The target is a HAD-IIA family hydrolase from Actinomycetota, with this sequence: MVLASGEGAVVIDLDGVVWLGGEALPGVDRAIEMLREHGIQIIFATNNSSPTIETLQTRLERVGIDAAPEEIVSSALAAVSLVPEDSSVLIFADTGVHHAGEERGFRLDPPFDAVIVGWNRSFDFDTITHASQAIRTGARFIATNDDPTHPTPTGLLPGTGAFIAAIATAAEQVPVIAGKPGAAMVALVRERSDNVAMVIGDRPSTDGAFAHALGVPFGLVRSEATPPSEIVPAIEGATLLDVVTRALGA

The starting design was a 66-residue minibinder: MLTKEQKKVLDNLDDAMEELEGEIMKKSEDPDLRKRAEGAYWRAYDATQAVGEGKTLDEIIATLNR

The predicted pose of the binder on its target:
Amino acid sequence: MVLASGEGAVVIDLDGVVWLGGEALPGVDRAIEMLREHGIQIIFATNNSSPTIETLQTRLERVGIDAAPEEIVSSALAAVSLVPEDSSVLIFADTGVHHAGEERGFRLDPPFDAVIVGWNRSFDFDTITHASQAIRTGARFIATNDDPTHPTPTGLLPGTGAFIAAIATAAEQVPVIAGKPGAAMVALVRERSDNVAMVIGDRPSTDGAFAHALGVPFGLVRSEATPPSEIVPAIEGATLLDVVTRALGA
Amino acid sequence: MLTKEQKKVLDNLDDAMEELEGEIMKKSEDPDLRKRAEGAYWRAYDATQAVGEGKTLDEIIATLNR
């Protein structure tokens, strides 16, 4: 038994665990219900920086999960948390990062204190030019995640890692990565719970490493897409429901 | 905070993206139809971003009609 009734929090990934391509995975609503019935706090943690927290909340409601905004942490929140309120920030990312920055009072005019890079479909020569120039003149270099690719129904698109490589080359500096398994995401989770009991995700290199960074067991939701890894999960199963059931009774 | 109407628009956009992906982009052997579905998919994606930005319904409709 990895999880005890009335104690602690479970950190749960979204993509590949709650849903895939917008469709709920089997038994997810029941798995969340079981955790709540046992008095276990839930924190959803995603490296997807494109949606706002309210959009993520609405999508969770759509699949039968009633989540408070405080229960949802994204790499967008992690990225902006690394920059003081009211700073001037150059943002190359989707709505999730822009909205999180607005809530911290970020200004968008030079001189810039930081550059935040997240996934977006508008990356181009001007992005590289403006980001690298700001970084070379003293702006902090922050990225939401470093995934090399972004899977879509239309195929593999470039991920934020490709954007980072281009910018880092021109700026001659590497970014701080805010999302899982990074320290910014660890800090956001710890602000929400001082007693994390487990991390559940579908990617050992990300979610397993994040469990390690938090010092807690890793629960793996394994599918055909799960890459090979040396990271050994404490529990694994084909669905979130399988992992939660074993964690409560195993 | 999204209004009830904005949440409904978001749900409809997500439904459309799922249908375009599942029924046309993955199944159709017609490359012209797949390409049109891809365009519609990404316009719907951009519209979900506009909902998150708090855009008006007219602005969201304009995104879908690009």
């Amino acid at each position: 038994m990895v999880l005890a009734s009335g104690e602690g929090a479970v950190v749960i990934d979204l993509d590949g665990v709650v849903w895939l391509g917008g469709e709920a995975l089997p038994g997810v609503d029941r798995a969340i219900e079981m955790l709540r019935e046992h008095g276990i706090q839930i924190i959803f943690a995603t490296n997807n920086s494109s949606p706002t927290i309210e959009t993520l909340q609405t999508r969770l409601e759509r699949v039968g999960i009633d989540a408070a905004p405080e229960e949802i942490v994204s790499s967008a929140l992690a990225a902006v948390s690394l920059v003081p309120e009211d700073s001037s920030v150059l943002i190359f990312a989707d709505t999730g990062v822009h909205h999180a920055g607005e809530e911290r009072g970020f200004r968008l005019d030079p001189p810039f204190d930081a550059v935040i890079v997240g996934w977006n479909r508008s990356f181009d020569f001007d992005t590289i030019t403006h980001a690298s120039q700001a970084i070379r003149t003293g702006a902090r270099f922050i990225a939401t995640n470093d995934d090399p690719t972004h899977p879509t129904p239309t195929g593999l698109l470039p991920g934020t890692g490709a954007f980072i490589a281009a910018i880092a080359t021109a700026a001659e500096q590497v970014p701080v990565i805010a999302g899982k398994p990074g320290a910014a995401m660890v800090a956001l989770v710890r602000e929400r719970s001082d007693n994390v009991a487990m991390v559940i995700g579908d990617r050992p290199s990300t979610d397993g490493a994040f469990a390690h960074a938090l010092g807690v067991p890793f629960g793996l939701v394994r599918s055909e897409a799960t890459p090979p890894s040396e990271i050994v999960p404490a529990i694994e199963g084909a669905t979130l429901l399988d992992v939660v059931t074993r964690a409560l009774g195993a | 905070m999204l209004t009830k109407e904005q949440k409904k628009v978001l749900d409809n956009l997500d439904d459309a993206m799922e249908e375009l992906e599942g029924e046309i982009m993955k199944k159709s052997e017609d490359p012209d139809l797949r390409k049109r579905a891809e365009g519609a998919y990404w316009r719907a994606y951009d519209a979900t971003q506009a909902v998150g930005e708090g855009k008006t319904l007219d602005e969201i409709i304009a995104t879908l009609n690009r």

Every structure and every effect described here was predicted by a computer model, and none was measured.

The first step was E18K. Glu18, on the binder's first helix, formed a salt bridge with the target's Arg62 but also sat near its negatively charged Glu23. The variant was predicted to bind more strongly than the start, and it became the working design. Lys18 rested against Glu23, so trading repulsion for an opposite charge probably helped. Meanwhile, the binder's Asp11 picked up Arg62, and its Glu38 gained a hydrogen bond to target Thr154.

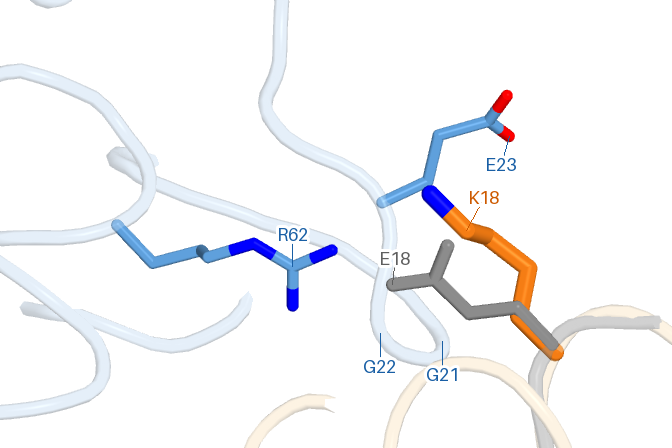
E18K, with the old side chain gray, the new one orange, and target Gly21, Gly22, Glu23 and Arg62 blue. Here and below, any dashes link polar atoms that lie close in one sampled model; the text counts only contacts that most of the models share.

Next came Y45R, on the second helix, where Tyr45 hydrogen-bonded to the target's Ser50 and Asp94 and touched its Trp119. Honestly, the prediction looked like a big setback. The model could no longer place the binder reliably. Arginine can donate hydrogen bonds too, but presumably it could not replace a rigid ring holding a hydroxyl in position.

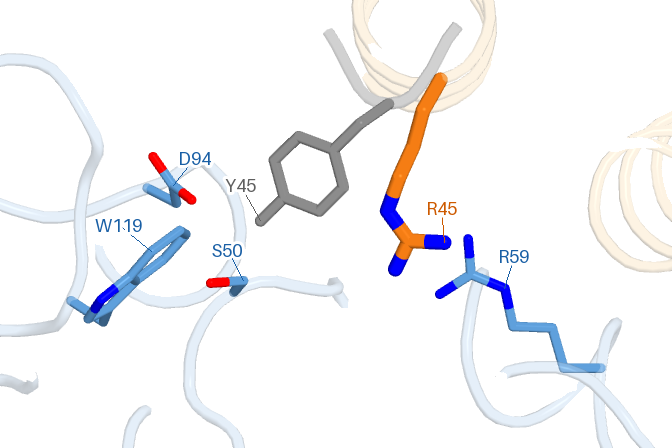
Y45R laid onto the earlier pose, with target Ser50, Asp94 and Trp119.

E21R+Y41F+Y45F changed Tyr45 along with the binder's Glu21 and Tyr41, which both lay against target Pro153. The predicted verdict on binding: much worsened. No trustworthy complex emerged. Losing the Tyr45 hydroxyl was one plausible cause, though the three mutations could not be separated.

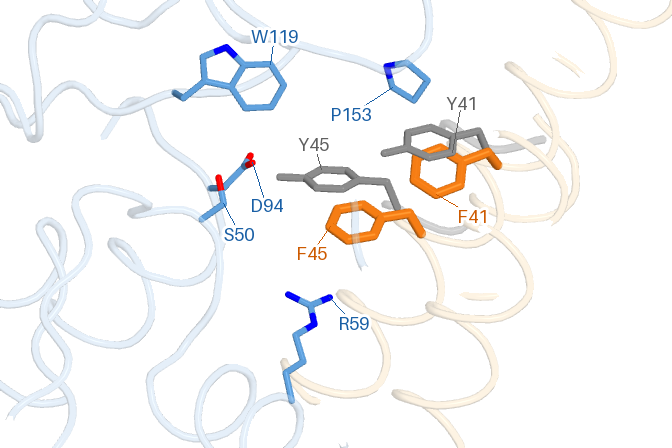
Y45F and Y41F laid onto the earlier pose, with target Ser50, Asp94, Trp119 and Pro153.

D15N+D46N+E53G altered three binder acids: Asp15 paired with the target's Arg62, Asp46 paired with its Arg121, and Glu53 hydrogen-bonded to its Thr95. In this model, the combination left the binder far worse at binding. Its placement became uncertain. Asparagine keeps aspartate's shape without the charge, so lost salt bridges may have mattered, but glycine also removes a side chain and can loosen a helix.

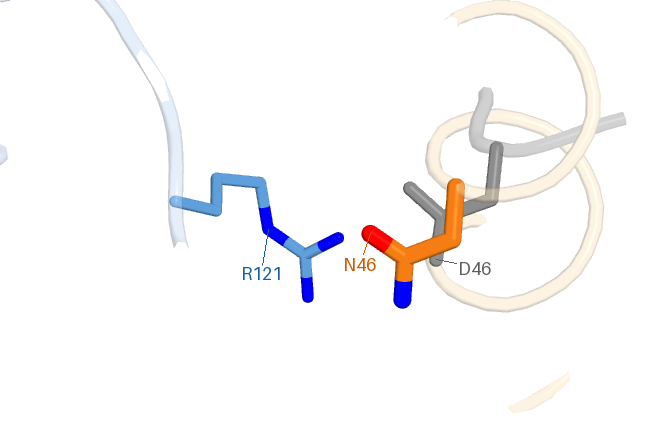
D46N laid onto the earlier pose, beside target Arg121.

Back on the first helix, D11Y replaced Asp11, which held target Arg62 through a salt bridge and a backbone hydrogen bond. Following this mutation, predicted binding was enhanced, and the working design became E18K+D11Y. Tyr11 gave up the salt bridge but kept the backbone bond, lay against target Thr58 and Arg62, and hydrogen-bonded to the Thr58 backbone. The binder's Leu2 and Leu10 also gained contacts with that target helix, suggesting a snugger fit along it.

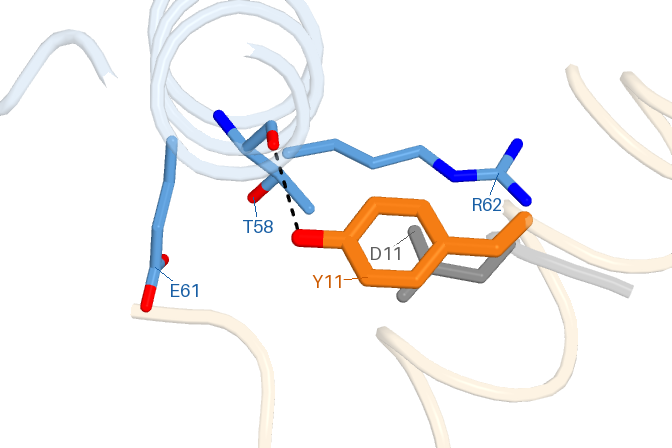
D11Y with target Thr58, Glu61 and Arg62.

E21D shortened the first-helix glutamate that touched target Pro153. In the prediction, it seemed to bind about as strongly as the working design, and it was not kept. Asp21 still reached the proline, so the extra length was apparently dispensable.

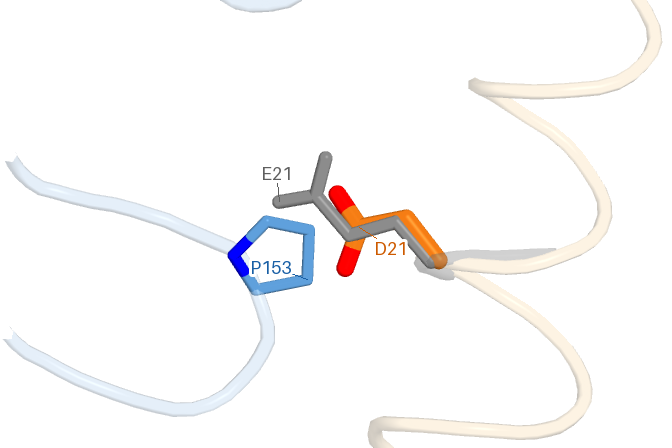
E21D beside target Pro153.

W42I replaced a second-helix tryptophan nestled among the target's Trp119, Arg121, Thr152 and Leu157. Frankly, the modelled mutant looked like a major loss. It found no dependable position, probably because isoleucine, although hydrophobic, is too small to span the surface that the broad ring covered.

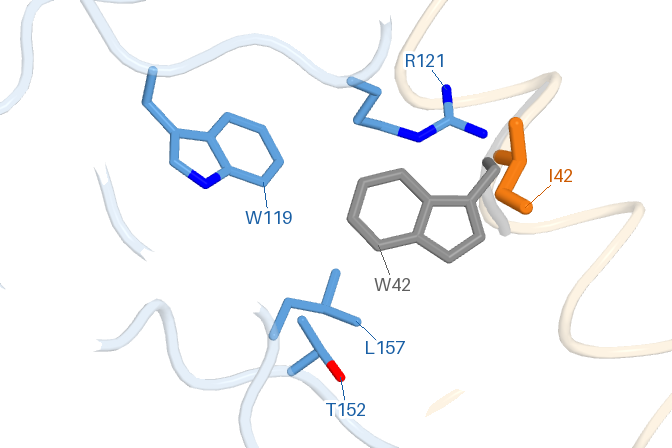
W42I laid onto the earlier pose, among target Trp119, Arg121, Thr152 and Leu157.

Y11F removed the hydroxyl from Tyr11, whose side chain hydrogen-bonded to the backbone of target Thr58. The computed verdict on binding: worsened. Phe11 still touched Thr58 and Arg62, but its hydrogen bonds to both were gone. That suggested the tyrosine offered more than a ring.

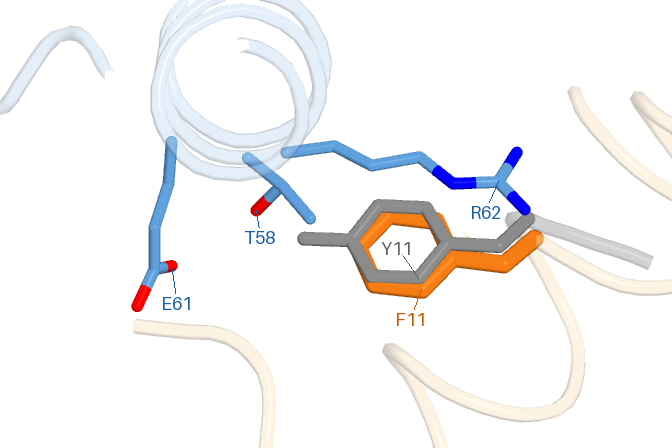
Y11F with target Thr58, Glu61 and Arg62.

K7Y came next. Lys7, early in the first helix, leaned on the target's Thr58 and formed a salt bridge with its Glu61. As modelled, the binder became far worse at binding. No clear arrangement emerged, likely because a neutral, bulky ring could not replace that charge pair.

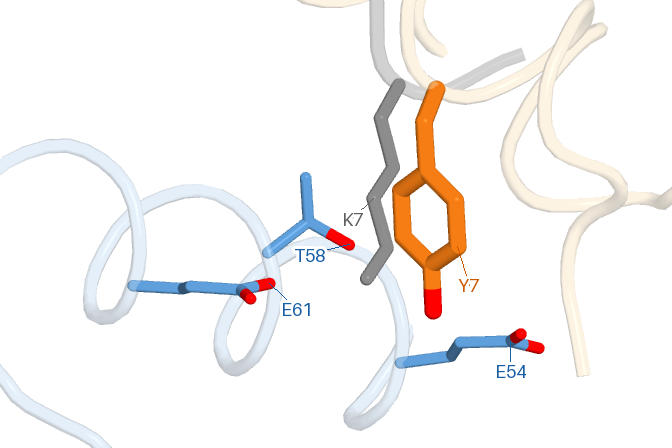
K7Y with target Glu54, Thr58 and Glu61.

Two turns along, D14L replaced the aspartate paired with target Arg59. After this mutation, predicted binding was sharply reduced. The model could not settle on a complex, and I would infer that leucine left the arginine's charge without a partner.

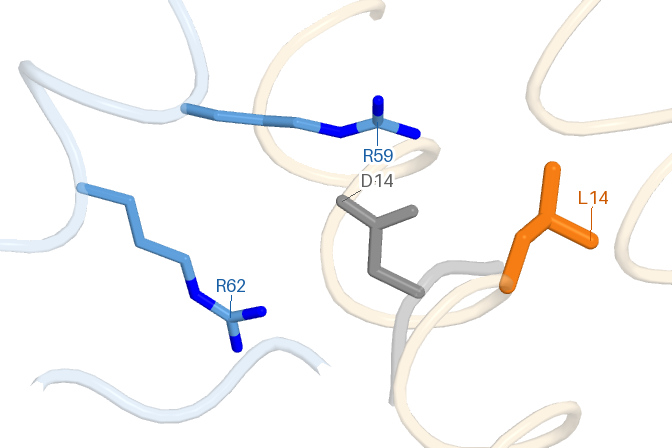
D14L laid onto the earlier pose, with target Arg59 and Arg62.

E21I put a branched hydrophobic side chain where Glu21 met target Pro153. It seemed, by prediction, to bind less strongly than the working design. Ile21 made no lasting contact and the binder shifted: its Leu2 and Lys7 left target Thr58, and Lys7 paired with target Glu102. Evidently, a neighbouring proline did not make this a hydrophobic site.

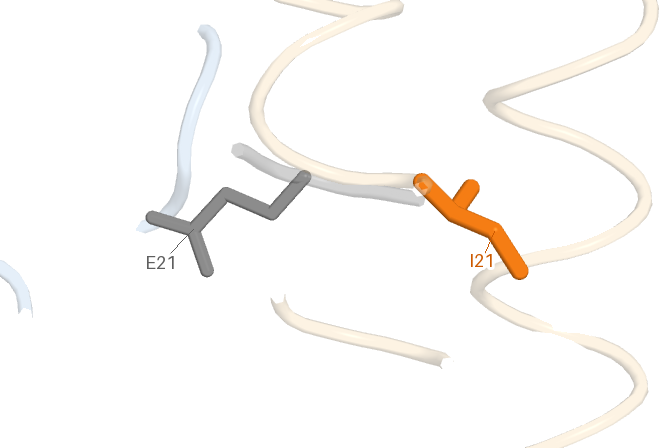
E21I, with the old binder laid onto the new pose and no target residue close enough to draw.

M1K+L2H+Y45I involved two regions. In the binder's opening loop, the Met1 backbone hydrogen-bonded to target Glu54 and Leu2 touched target Thr58, while Tyr45 held the target's Ser50 and Asp94. Honestly, the predicted result looked far poorer. The binder's position was unresolved. Isoleucine cannot make the tyrosine's hydrogen bonds, but the loop mutations may have contributed too.

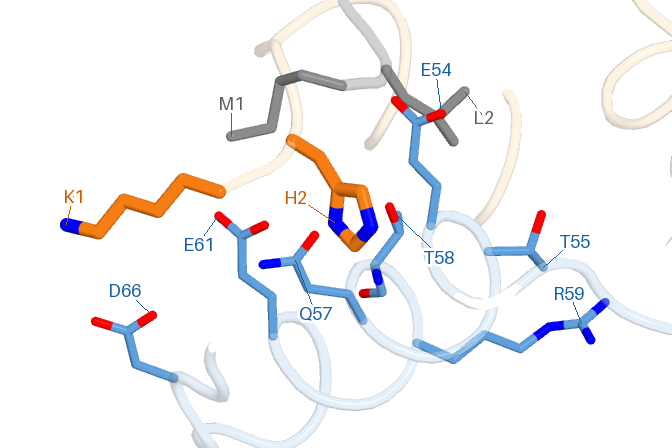
L2H and M1K laid onto the earlier pose, with target Glu54, Thr55, Thr58 and Glu61.

Y11F+E38Q+Y41E changed Tyr11, beside target Thr58 and Arg62, together with Glu38 and Tyr41, which met the target's loop at Thr154 and Pro153. The modelled verdict on binding: greatly worsened. The binder sat differently, with Phe11 against target Thr95, His98 and His99, Glu41 paired with target Arg121, and Gln38 without a stable partner. The new salt bridge apparently could not make up for the original fit.

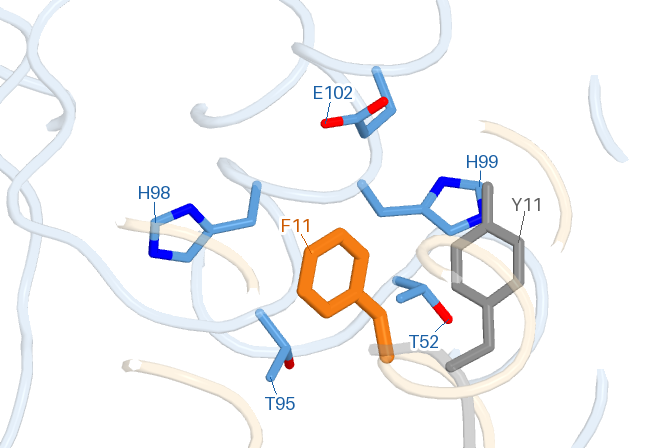
Y11F, with the old binder laid onto the new pose, near target Thr95, His98 and His99.

D14Q+D15W+Q49R replaced the aspartates paired with target Arg59 and Arg62, plus the second helix's Gln49, which hydrogen-bonded to the target's Thr95 and Ser50 backbone. In this model, the binder appeared far worse at binding. No convincing complex formed. Removing two acids and adding a base probably suited this arginine-bearing surface poorly, though no single mutation could be blamed.

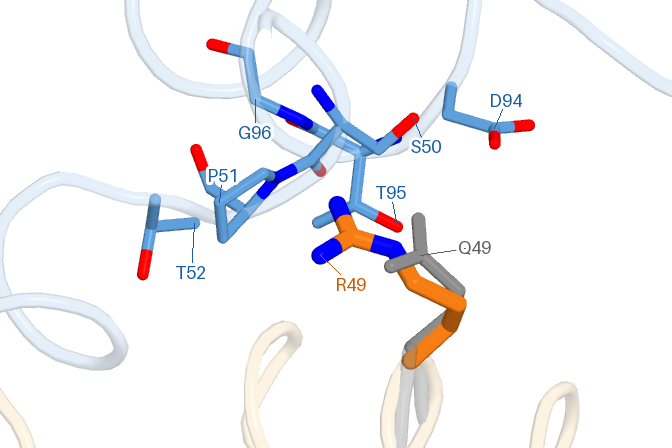
Q49R laid onto the earlier pose, with target Ser50, Asp94 and Thr95.

Q49Y changed only that glutamine, which sat among target Ser50, Asp94 and Thr95. Following the mutation, computed binding was reduced. Tyr49 touched target Ser50, Pro51 and Thr95 without hydrogen-bonding, and the binder's Tyr45 lost its bonds to Ser50 and Asp94. The larger ring seemed to disturb a polar network shared with its neighbour.

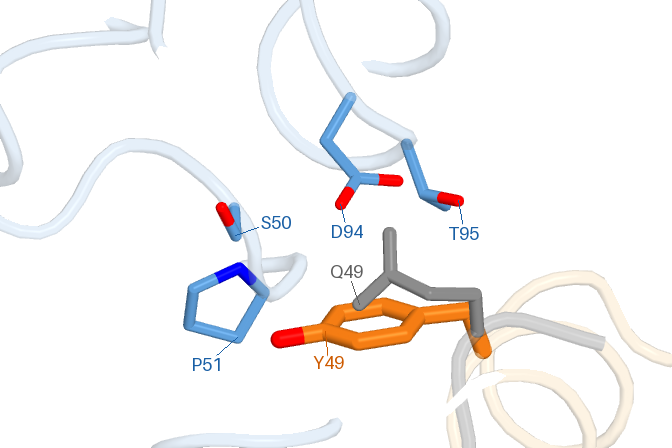
Q49Y with target Ser50, Pro51, Asp94 and Thr95.

L10D replaced a first-helix leucine lying against the target's Thr55, Thr58 and Arg59. This variant was predicted to bind far less strongly than the working design. Its placement was unreliable. Even with an arginine nearby, a short charged side chain probably lost the nonpolar packing and was costly to shield from water.

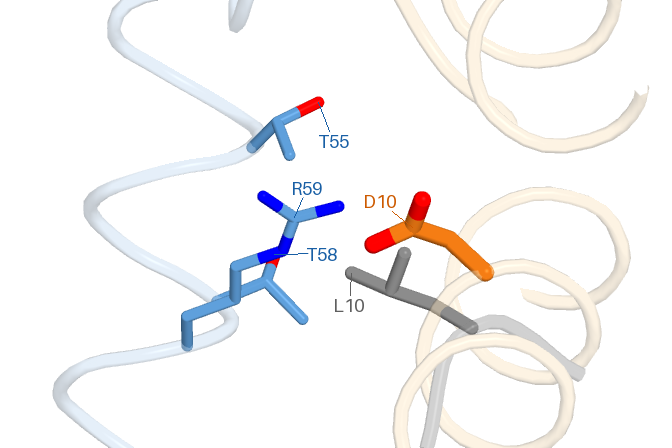
L10D with target Thr55, Thr58 and Arg59.

E21Q swapped the acid beside target Pro153 for an amide of similar size. Frankly, the prediction looked like a large step backward. The model found no secure placement. Since aspartate was tolerated and isoleucine was not, negative charge may have mattered here, although the proline contact did not explain why.

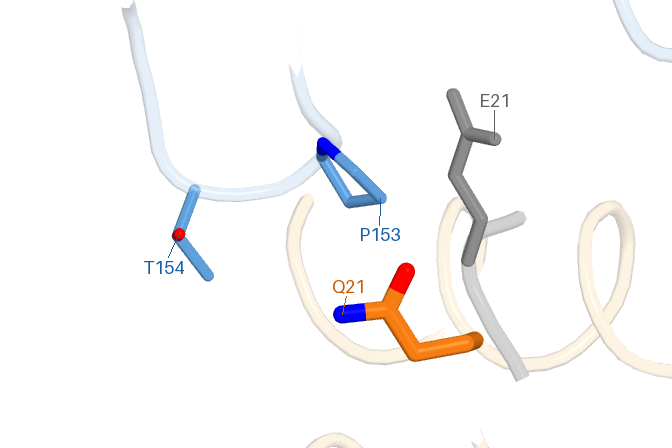
E21Q laid onto the earlier pose, with target Pro153 and Thr154.

E21D+M25L+T63V changed Glu21 and Met25, both touching target Pro153 from the first helix, and Thr63, a third-helix residue with no regular target contact. The predicted verdict on binding: improved, and all three mutations were kept. Asp21 still met Pro153, Leu25 only grazed Pro153 and Thr154, and Val63 stayed out of the interface. E21D alone had been neutral, which pointed to the other two or the combination, but the contacts did not explain the gain.

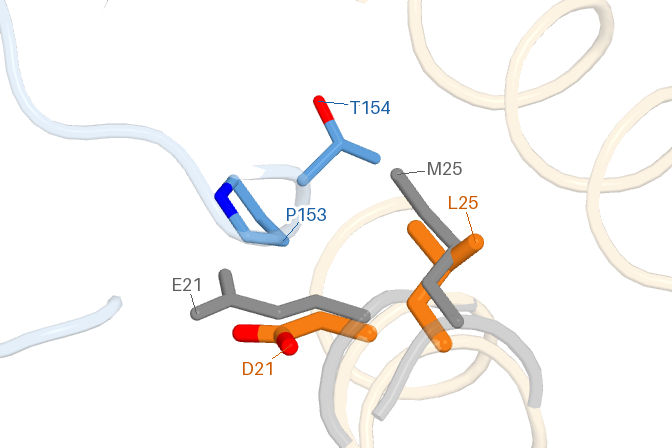
M25L and E21D with target Pro153 and Thr154.

The best design overall thus carried D11Y+E18K+E21D+M25L+T63V, had a confidently modelled interface, and was predicted to bind far better than the start: MLTKEQKKVLYNLDDAMKELDGEILKKSEDPDLRKRAEGAYWRAYDATQAVGEGKTLDEIIAVLNR

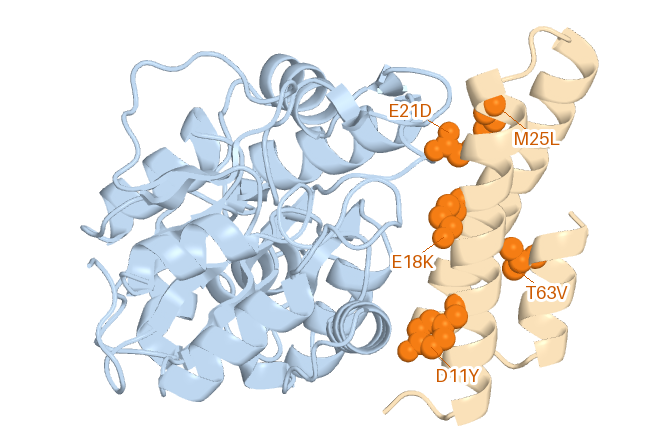
The whole final complex, with the target pale blue, the binder pale orange, and side chains that differ from the start as orange spheres.

So what did this target want from a binder? Along the first helix, the predictions favored matched charges: Lys7 for target Glu61, Asp14 for Arg59, and Lys18 for Glu23, a salt bridge in the final complex. Between them, they favored a nonpolar Leu10 and a Tyr11 complete with its hydroxyl, and farther along, an acid at position 21. On the second helix, they favored the broad ring of Trp42 and the hydrogen bonds of Tyr45 and Gln49 around target Ser50, Asp94 and Thr95. The binder's Asp15, Glu38, Tyr41, Asp46 and Glu53 also lined the interface, but they changed only in groups, so their individual worth remained uncertain.

The things to avoid, by these predictions, were removing the charge at binder positions 7, 14 or 21, putting an acid at 10 or 18, shrinking Trp42, and trading well-placed hydrogen bonds for bulk.